# A helical minibinder against a bacterial coiled-coil protein

The surface that the binder covers is built from helices. Glutamates and aspartates run along it, interspersed with leucines, other nonpolar side chains and a few polar and basic ones. It belongs to a coiled coil domain-containing protein from a Gammaproteobacteria bacterium, and the sequence used here may represent just one domain.

Target sequence: MSNREKHEDTLQAQLDGWNTELENLKEKAKLAEINLQLEYYTLIDELKLELEQANRKLEVLKGSSDEKWEALKTDIKITWDSVEDLIKSITLP

The binder is an 88-residue miniprotein with three helices.

Starting design: SSSKKERILKILRKKRRRVRKRMRRIRRAMNDDDEVRKKELEALEDISDMLADAIDEVKNADEEDAIPLVRETYKKIRQVYQEIFKAL

Predicted starting complex, target first:
Amino acid sequence: MSNREKHEDTLQAQLDGWNTELENLKEKAKLAEINLQLEYYTLIDELKLELEQANRKLEVLKGSSDEKWEALKTDIKITWDSVEDLIKSITLP
Amino acid sequence: SSSKKERILKILRKKRRRVRKRMRRIRRAMNDDDEVRKKELEALEDISDMLADAIDEVKNADEEDAIPLVRETYKKIRQVYQEIFKAL
């Protein structure tokens, strides 16, 4: 497996893990007090949008030429860091 | 409790901090002729301004009005994110 393929597999695994976290958040939202439900549903909506963007960027990266791959990798890192910040910002009592 | 409005304010401030952190990351990665990142940066600045306005409105609102203000703010933010999506 090439270094590029290993990188892409790592990014895919992170994305899959975040989709699992989205499902966990949906479950927690169902159990939350009414006062917290607004926070959970807005985070769910934001995370859905970020993961859709992340998935599209990963598909573009996978289909890119070797010449464009390094630049796309830098752009995808910005998105991945933003999703990580969102996941970390999920505040649970 | 009297903290319902404060909880909403904390959520909005935390969200604005995340937006501004993303802007900082983009600025570090961008060069002068990166038009796509310039457009993303402009959209995030708009979102940051919307959140700042929402924070001020919630501070001045009765608690019963705070949730509709937040809901309308997030609706606008979602529209801006969808515009960024189209640019990709």
């Amino acid at each position: 497996m090439s270094n590029r393929e290993k990188h892409e597999d790592t990014l895919q695994a992170q994305l899959d893990g975040w989709n699992t976290e989205l499902e966990n958040l949906k479950e927690k939202a169902k159990l939350a007090e009414i006062n917290l439900q607004l926070e959970y549903y807005t985070l769910i909506d934001e995370l859905k949008l970020e993961l859709e963007q992340a998935n599209r960027k990963l598909e573009v990266l996978k289909g890119s030429s070797d010449e464009k791959w390094e630049a796309l990798k830098t752009d995808i890192k910005i998105t991945w860091d933003s999703v990580e910040d969102l996941i970390k910002s999920i505040t649970l009592p | 409790s009297s903290s319902k409005k404060e909880r909403i304010l904390k959520i909005l401030r935390k969200k604005r901090r995340r937006v501004r952190k993303r802007m900082r990351r983009i600025r570090r990665a961008m060069n002068d002729d990166d038009e796509v990142r310039k457009k993303e940066l402009e959209a995030l600045e708009d979102i940051s301004d919307m959140l700042a306005d929402a924070i001020d409105e919630v501070k001045n609102a009765d608690e019963e009005d705070a949730i509709p203000l937040v809901r309308e703010t997030y609706k606008k933010i979602r529209q801006v994110y969808q515009e960024i999506f189209k640019a990709l």

All structures and outcomes here are computed, and none has been checked by experiment. Each candidate is made by editing the best design so far and is then compared with it.

## The binder's first and third helices

The first candidate carries R7L, which replaces a long, positively charged side chain in helix 1 with a nonpolar one. The starting design cannot be placed reliably on the target, so its Arg7 has no assignable partners. The candidate ranks worse and is set aside. Its position is also uncertain, leaving no contacts to explain the difference.

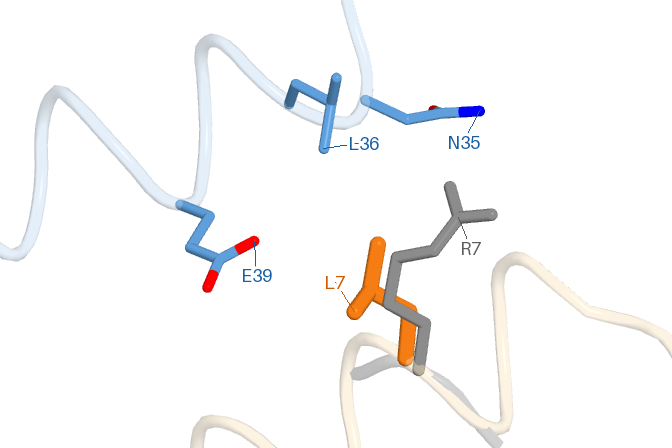
The R7L edit near target Asn35, Leu36 and Glu39, with the old side chain in gray, the new one in orange and target residues in blue. Dashes in these pictures mark polar contacts in a single prediction; the description keeps to bonds found in a majority of the models.

K21I trades another positive charge in helix 1 for a branched hydrocarbon, again at a position with unknown contacts. Predicted affinity is essentially unchanged, and Lys21 stays. The binder still has no settled placement.

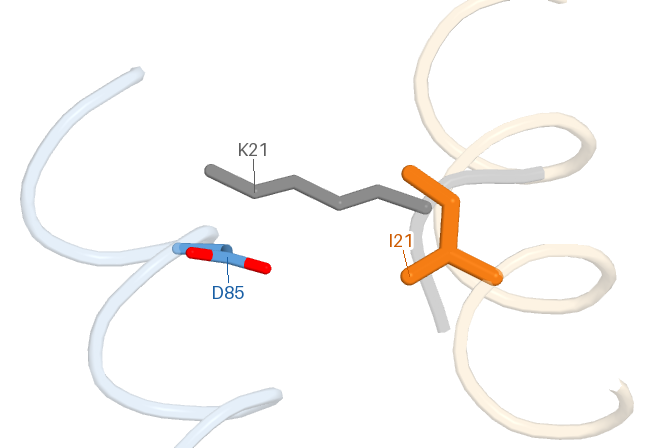
The K21I edit beside target Asp85.

In helix 3, R78A cuts an arginine, likewise without defined partners, back to a methyl group. This candidate ranks about the same and is not kept. Because neither version docks convincingly, the tie says little about what the position could do in a formed interface.

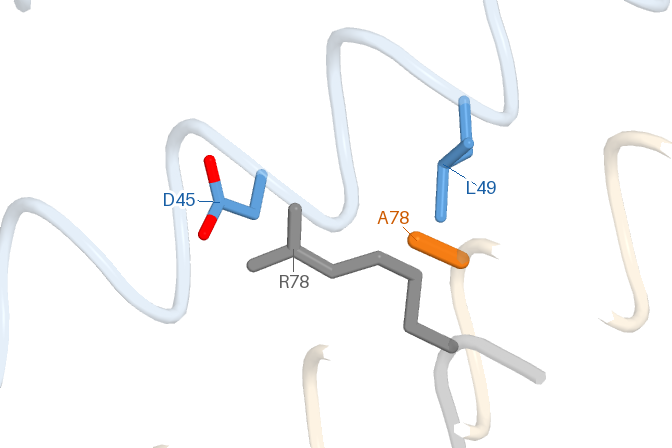
The R78A edit with target Asp45 and Leu49.

## The binder's C-terminal end

L88W puts tryptophan at the end of the chain, in the loop after helix 3, where the original leucine has no dependable contacts. Predicted affinity increases greatly, and the candidate becomes the best design so far. The model now places the binder with confidence, with Trp88 resting against target Lys57, Val60, Leu72 and Asp75. The broad indole ring can cover both nonpolar side chains and the hydrocarbon stem of the lysine. It probably supplies an anchor that the smaller leucine could not.

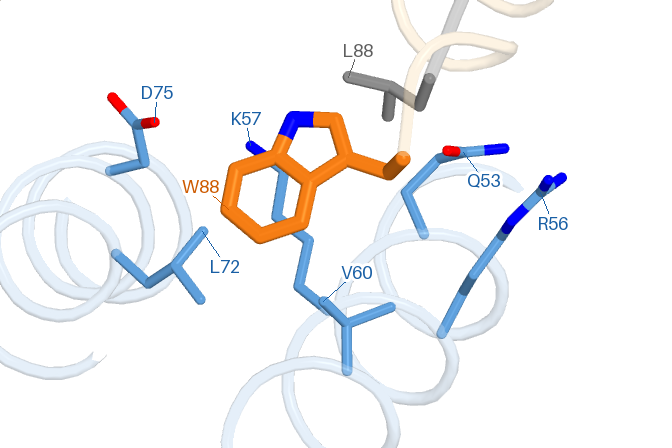
The L88W edit among target Lys57, Val60, Leu72 and Asp75.

About one helical turn back, binder Phe85 lies against target Gln53 and Lys57. F85I exchanges its ring for a smaller, branched side chain. The edit is expected to help a great deal and is carried forward along with Trp88. Ile85 contacts target Glu52, Gln53 and Arg56, while binder Tyr81 gains a hydrogen bond to target Gln53. Isoleucine may fit more closely against the stems of these polar residues and let its neighbours settle. Taken together, the edits at 85 and 88 suggest that fit matters more than sheer size.

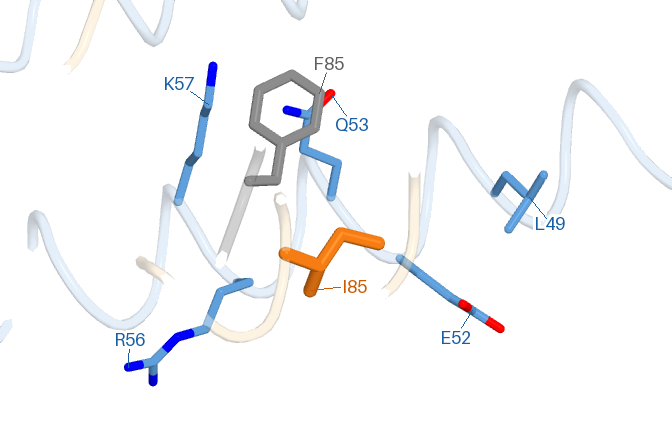
The F85I edit with target Glu52, Gln53, Arg56 and Lys57.

Binder Gln82 only grazes target Leu49 and Glu52, and Q82K gives it extra length and a positive charge. The ranking hardly moves, so glutamine is retained. Lys82 leans on Leu49 but forms no salt bridge with Glu52. Placing a positive charge near an acid does not ensure that the two will pair.

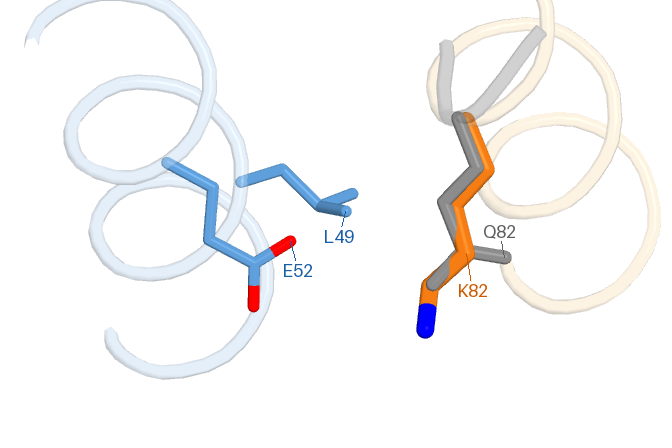
The Q82K edit near target Leu49 and Glu52.

## The target-facing side of helix 1

Binder Arg22 hydrogen-bonds to target Gln53 and Thr79, although it also sits close to the like charge of target Lys57. R22A removes both the hydrogen-bonding group and the charge. Predicted affinity decreases sharply, and the edit is rejected. With alanine here, the model can no longer position the binder reliably. Arginine links target residues that are far apart in sequence, and that bridge appears to be worth much more than any repulsion from the lysine costs.

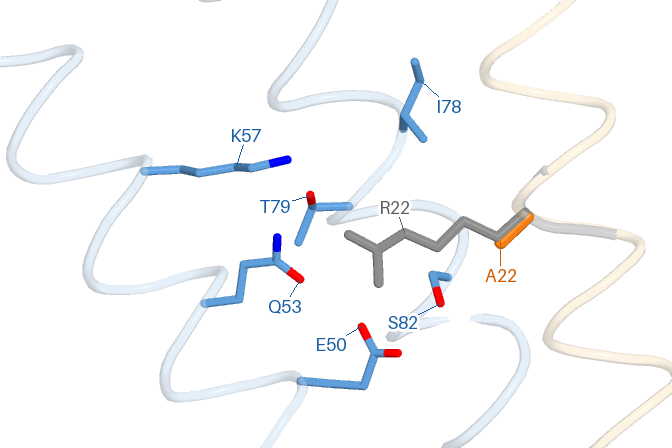
The R22A edit with target Gln53, Lys57 and Thr79.

One turn along, binder Arg25 lies against target Ile78 and Asp81 and forms a salt bridge with target Asp85. R25Q substitutes a shorter, neutral side chain. The candidate ranks about level with the best design so far, which stays in place. Gln25 keeps only the Ile78 contact. Elsewhere, binder Arg18 loses a hydrogen bond to target Ser89, and binder Lys21 no longer rests on target Asp85. These polar contacts seem to contribute little overall, perhaps because water can readily replace them.

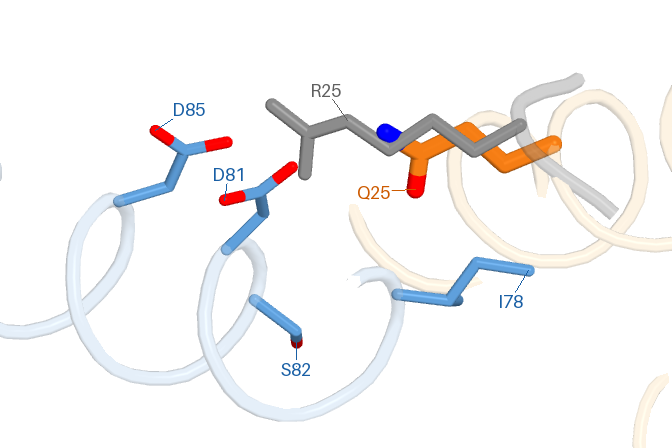
The R25Q edit with target Ile78, Asp81 and Asp85.

In the best design so far, binder Arg7 donates a hydrogen bond to the backbone of target Asn35. R7K preserves the charge while changing the group that carries it. The candidate ranks far worse and is dropped. Lys7 makes only glancing contact with Asn35, and the hydrogen bond is gone. Arginine's flat guanidinium group reaches farther than lysine's amine and offers more ways to donate a hydrogen bond, which may explain why charge alone is insufficient.

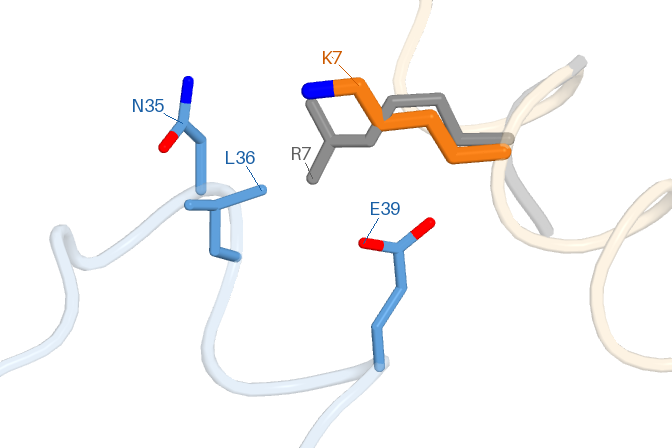
The R7K edit near target Asn35, Leu36 and Glu39.

K15R makes the opposite exchange at binder Lys15, which rests against target Glu46. Predicted affinity increases, and Arg15 joins Ile85 and Trp88 in the best design so far. The arginine keeps that contact and forms salt bridges with target Asp45 and Glu46. Its reach and broad charged tip probably let it engage both acids together.

The surrounding interface shifts too. Binder Arg37 comes to lie against target Asp75, while binder Lys21 and Tyr74 lose their packing against target Asp85 and Glu46, respectively. Binder Tyr81 also gives up its hydrogen bond to target Gln53. The outcome reflects the balance of all these changes.

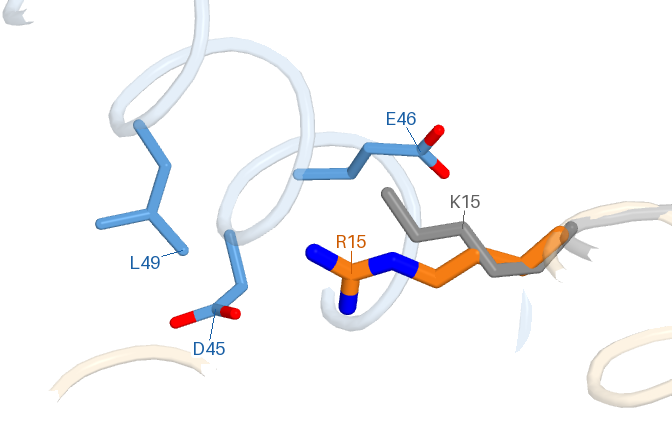
The K15R edit with target Asp45, Glu46 and Leu49.

Binder Ile11 nestles against target Leu38, Glu39 and Thr42. I11Y introduces a larger, aromatic side chain with a polar tip. This edit is expected to hurt, so isoleucine remains. Tyr11 contacts target Glu39 and Leu43 but leaves Leu38 and Thr42, and binder Arg15 loses its salt bridge with target Glu46. Binder Tyr74 gains packing against target Tyr41 and a hydrogen bond to Thr42, apparently without making up the difference. The ring may be too large for the space that isoleucine fills.

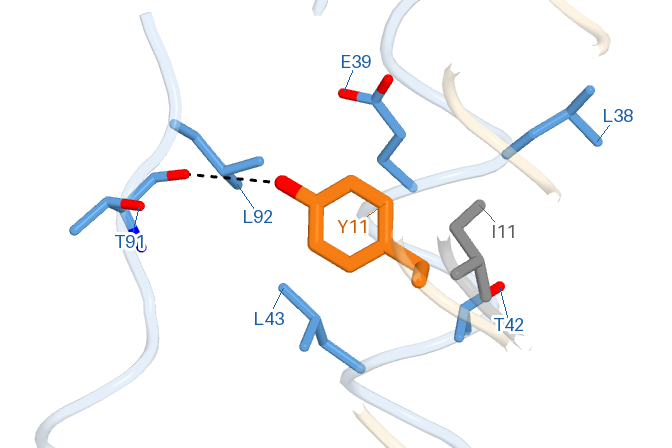
The I11Y edit among target Leu38, Glu39, Thr42 and Leu43.

With Arg15 in place, binder Arg7 forms a salt bridge with target Glu39 as well as its hydrogen bond to the Asn35 backbone. R7F replaces it with an uncharged ring. Predicted affinity decreases, and Arg7 is kept. Phe7 lies against Glu39 but can make neither polar interaction, and binder Tyr81 loses a hydrogen bond to target Glu50. Leucine, lysine and phenylalanine all fall short here, consistent with a preference for arginine's particular hydrogen-bonding geometry.

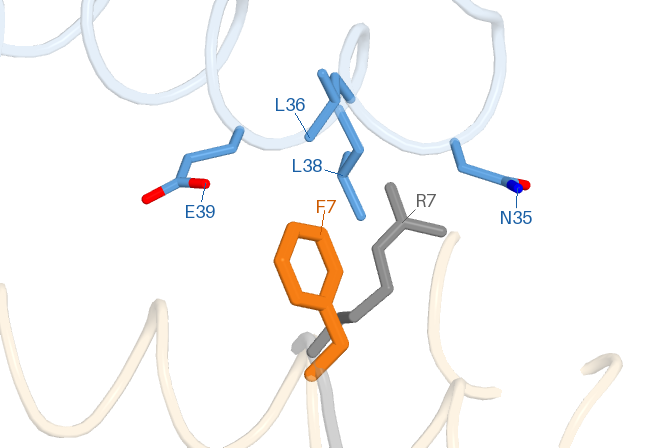
The R7F edit with target Asn35, Leu38 and Glu39.

## Where helices 1 and 3 meet the target

Binder Val70, in helix 3, just brushes target Thr42. V70A shortens it to alanine. The candidate ranks worse and is not adopted. Ala70 has no lasting contact with the target, and the effects spread. Binder Arg71 and Tyr74 now touch target Tyr41, and Tyr74 hydrogen-bonds to target Thr42 while leaving Asp45. Binder Arg22 and Tyr81 both lose their bonds to target Glu50. Valine's slight direct contact hardly accounts for the result, so it may instead help hold the binder's helices in register.

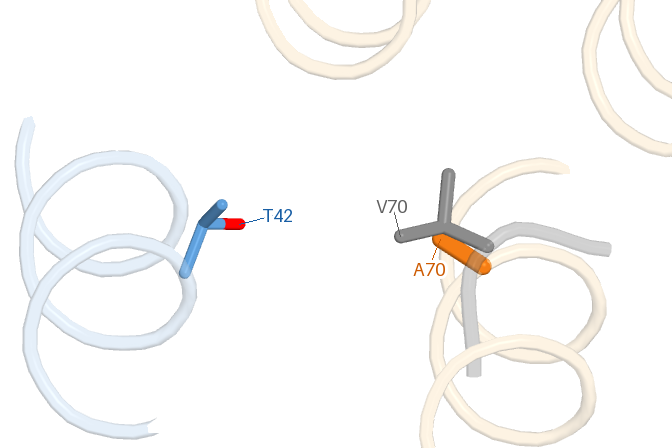
The V70A edit beside target Thr42.

R25D reverses the charge of binder Arg25, which still contacts target Ile78 and Asp81 and pairs with target Asp85. The edit is expected to make little difference, and arginine stays. Binder Asp25 retains only the Ile78 contact, while binder Tyr81 gains packing against target Gln53. Positive, neutral and negative side chains all rank alike at position 25, so its salt bridge appears dispensable.

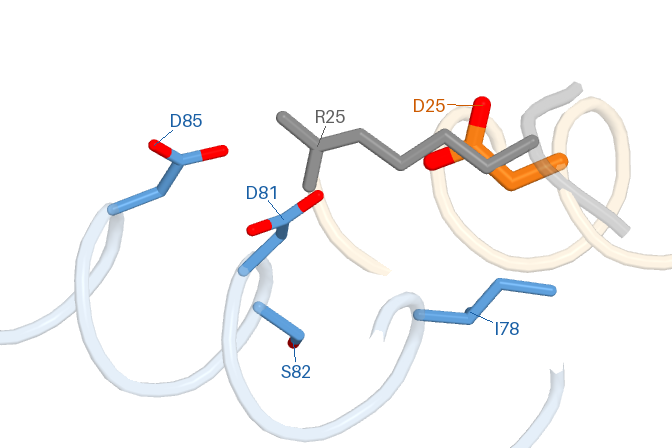
The R25D edit with target Ile78, Asp81 and Asp85.

Binder Arg18 forms a salt bridge with target Glu46 and lies against target Leu86. R18T puts a short, uncharged side chain in its place. Predicted affinity decreases steeply, and the edit is discarded. Thr18 maintains no contact with the target. It is probably too short to reach either partner, and threonine is also less favorable in a helix. This candidate cannot separate those costs.

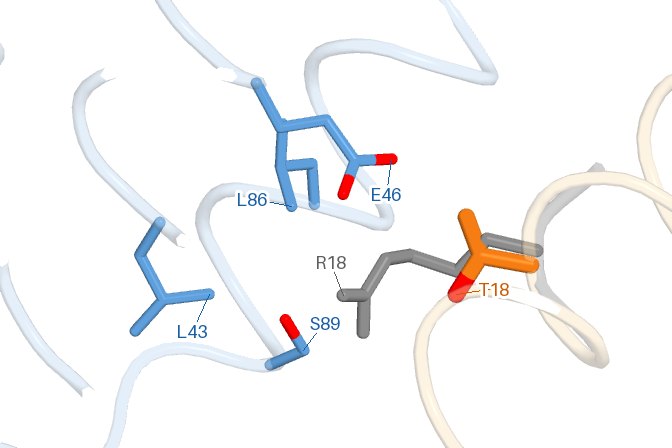
The R18T edit with target Leu43, Glu46, Leu86 and Ser89.

Binder Arg78 lies along target Asp45 and Leu49 and forms a salt bridge with the aspartate. R78Y exchanges it for tyrosine. The two designs rank about equally, so the edit is not carried forward. Tyr78 keeps the Leu49 contact but loses Asp45, while binder Gln82 gains a hydrogen bond to target Glu52. That gain may offset the loss, or the salt bridge may matter little when binder Arg15 can engage the same acid.

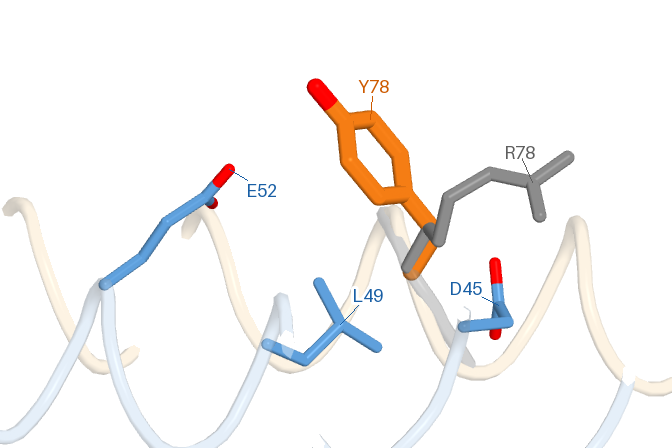
The R78Y edit with target Asp45, Leu49 and Glu52.

## The assembled interface

The best design overall carries K15R/F85I/L88W. It ranks far better than the starting design, and its interface is predicted with confidence.

Final design: SSSKKERILKILRKRRRRVRKRMRRIRRAMNDDDEVRKKELEALEDISDMLADAIDEVKNADEEDAIPLVRETYKKIRQVYQEIIKAW

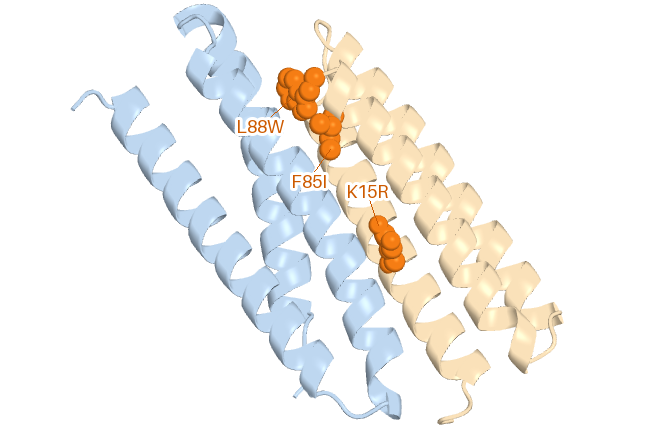
The whole final complex, with the target in pale blue, the binder in pale orange and side chains that differ from the start as orange spheres.

## What this target wants from a binder

The predictions favor well-fitted nonpolar side chains at both ends of the interface. A large aromatic at binder position 88 covers the patch around target Val60 and Leu72. Compact, branched isoleucines suit position 85, against target Glu52, Gln53 and Arg56, and position 11, against target Leu38 and Thr42. The aromatic alternatives at those two positions rank worse.

Along helix 1, the predictions favor arginine at binder positions 7, 15, 18 and 22. Arg7 reaches target Asn35 and Glu39, Arg15 pairs with Asp45 and Glu46, Arg18 spans Glu46 and Leu86, and Arg22 connects Glu50, Gln53 and Thr79. Binder Arg37, Glu40, Tyr74 and Tyr81 also contact the target, but no candidate tests their importance.

The changes to avoid, according to the predictions, are shortening Arg18, Arg22 or Val70 and treating lysine as equivalent to arginine at 7 or 15. Binder positions 25, 78 and 82 tolerate the alternatives tried. Although the target surface is acidic, positive charge is expected to help mainly where the side chain has the reach and shape to meet specific partners.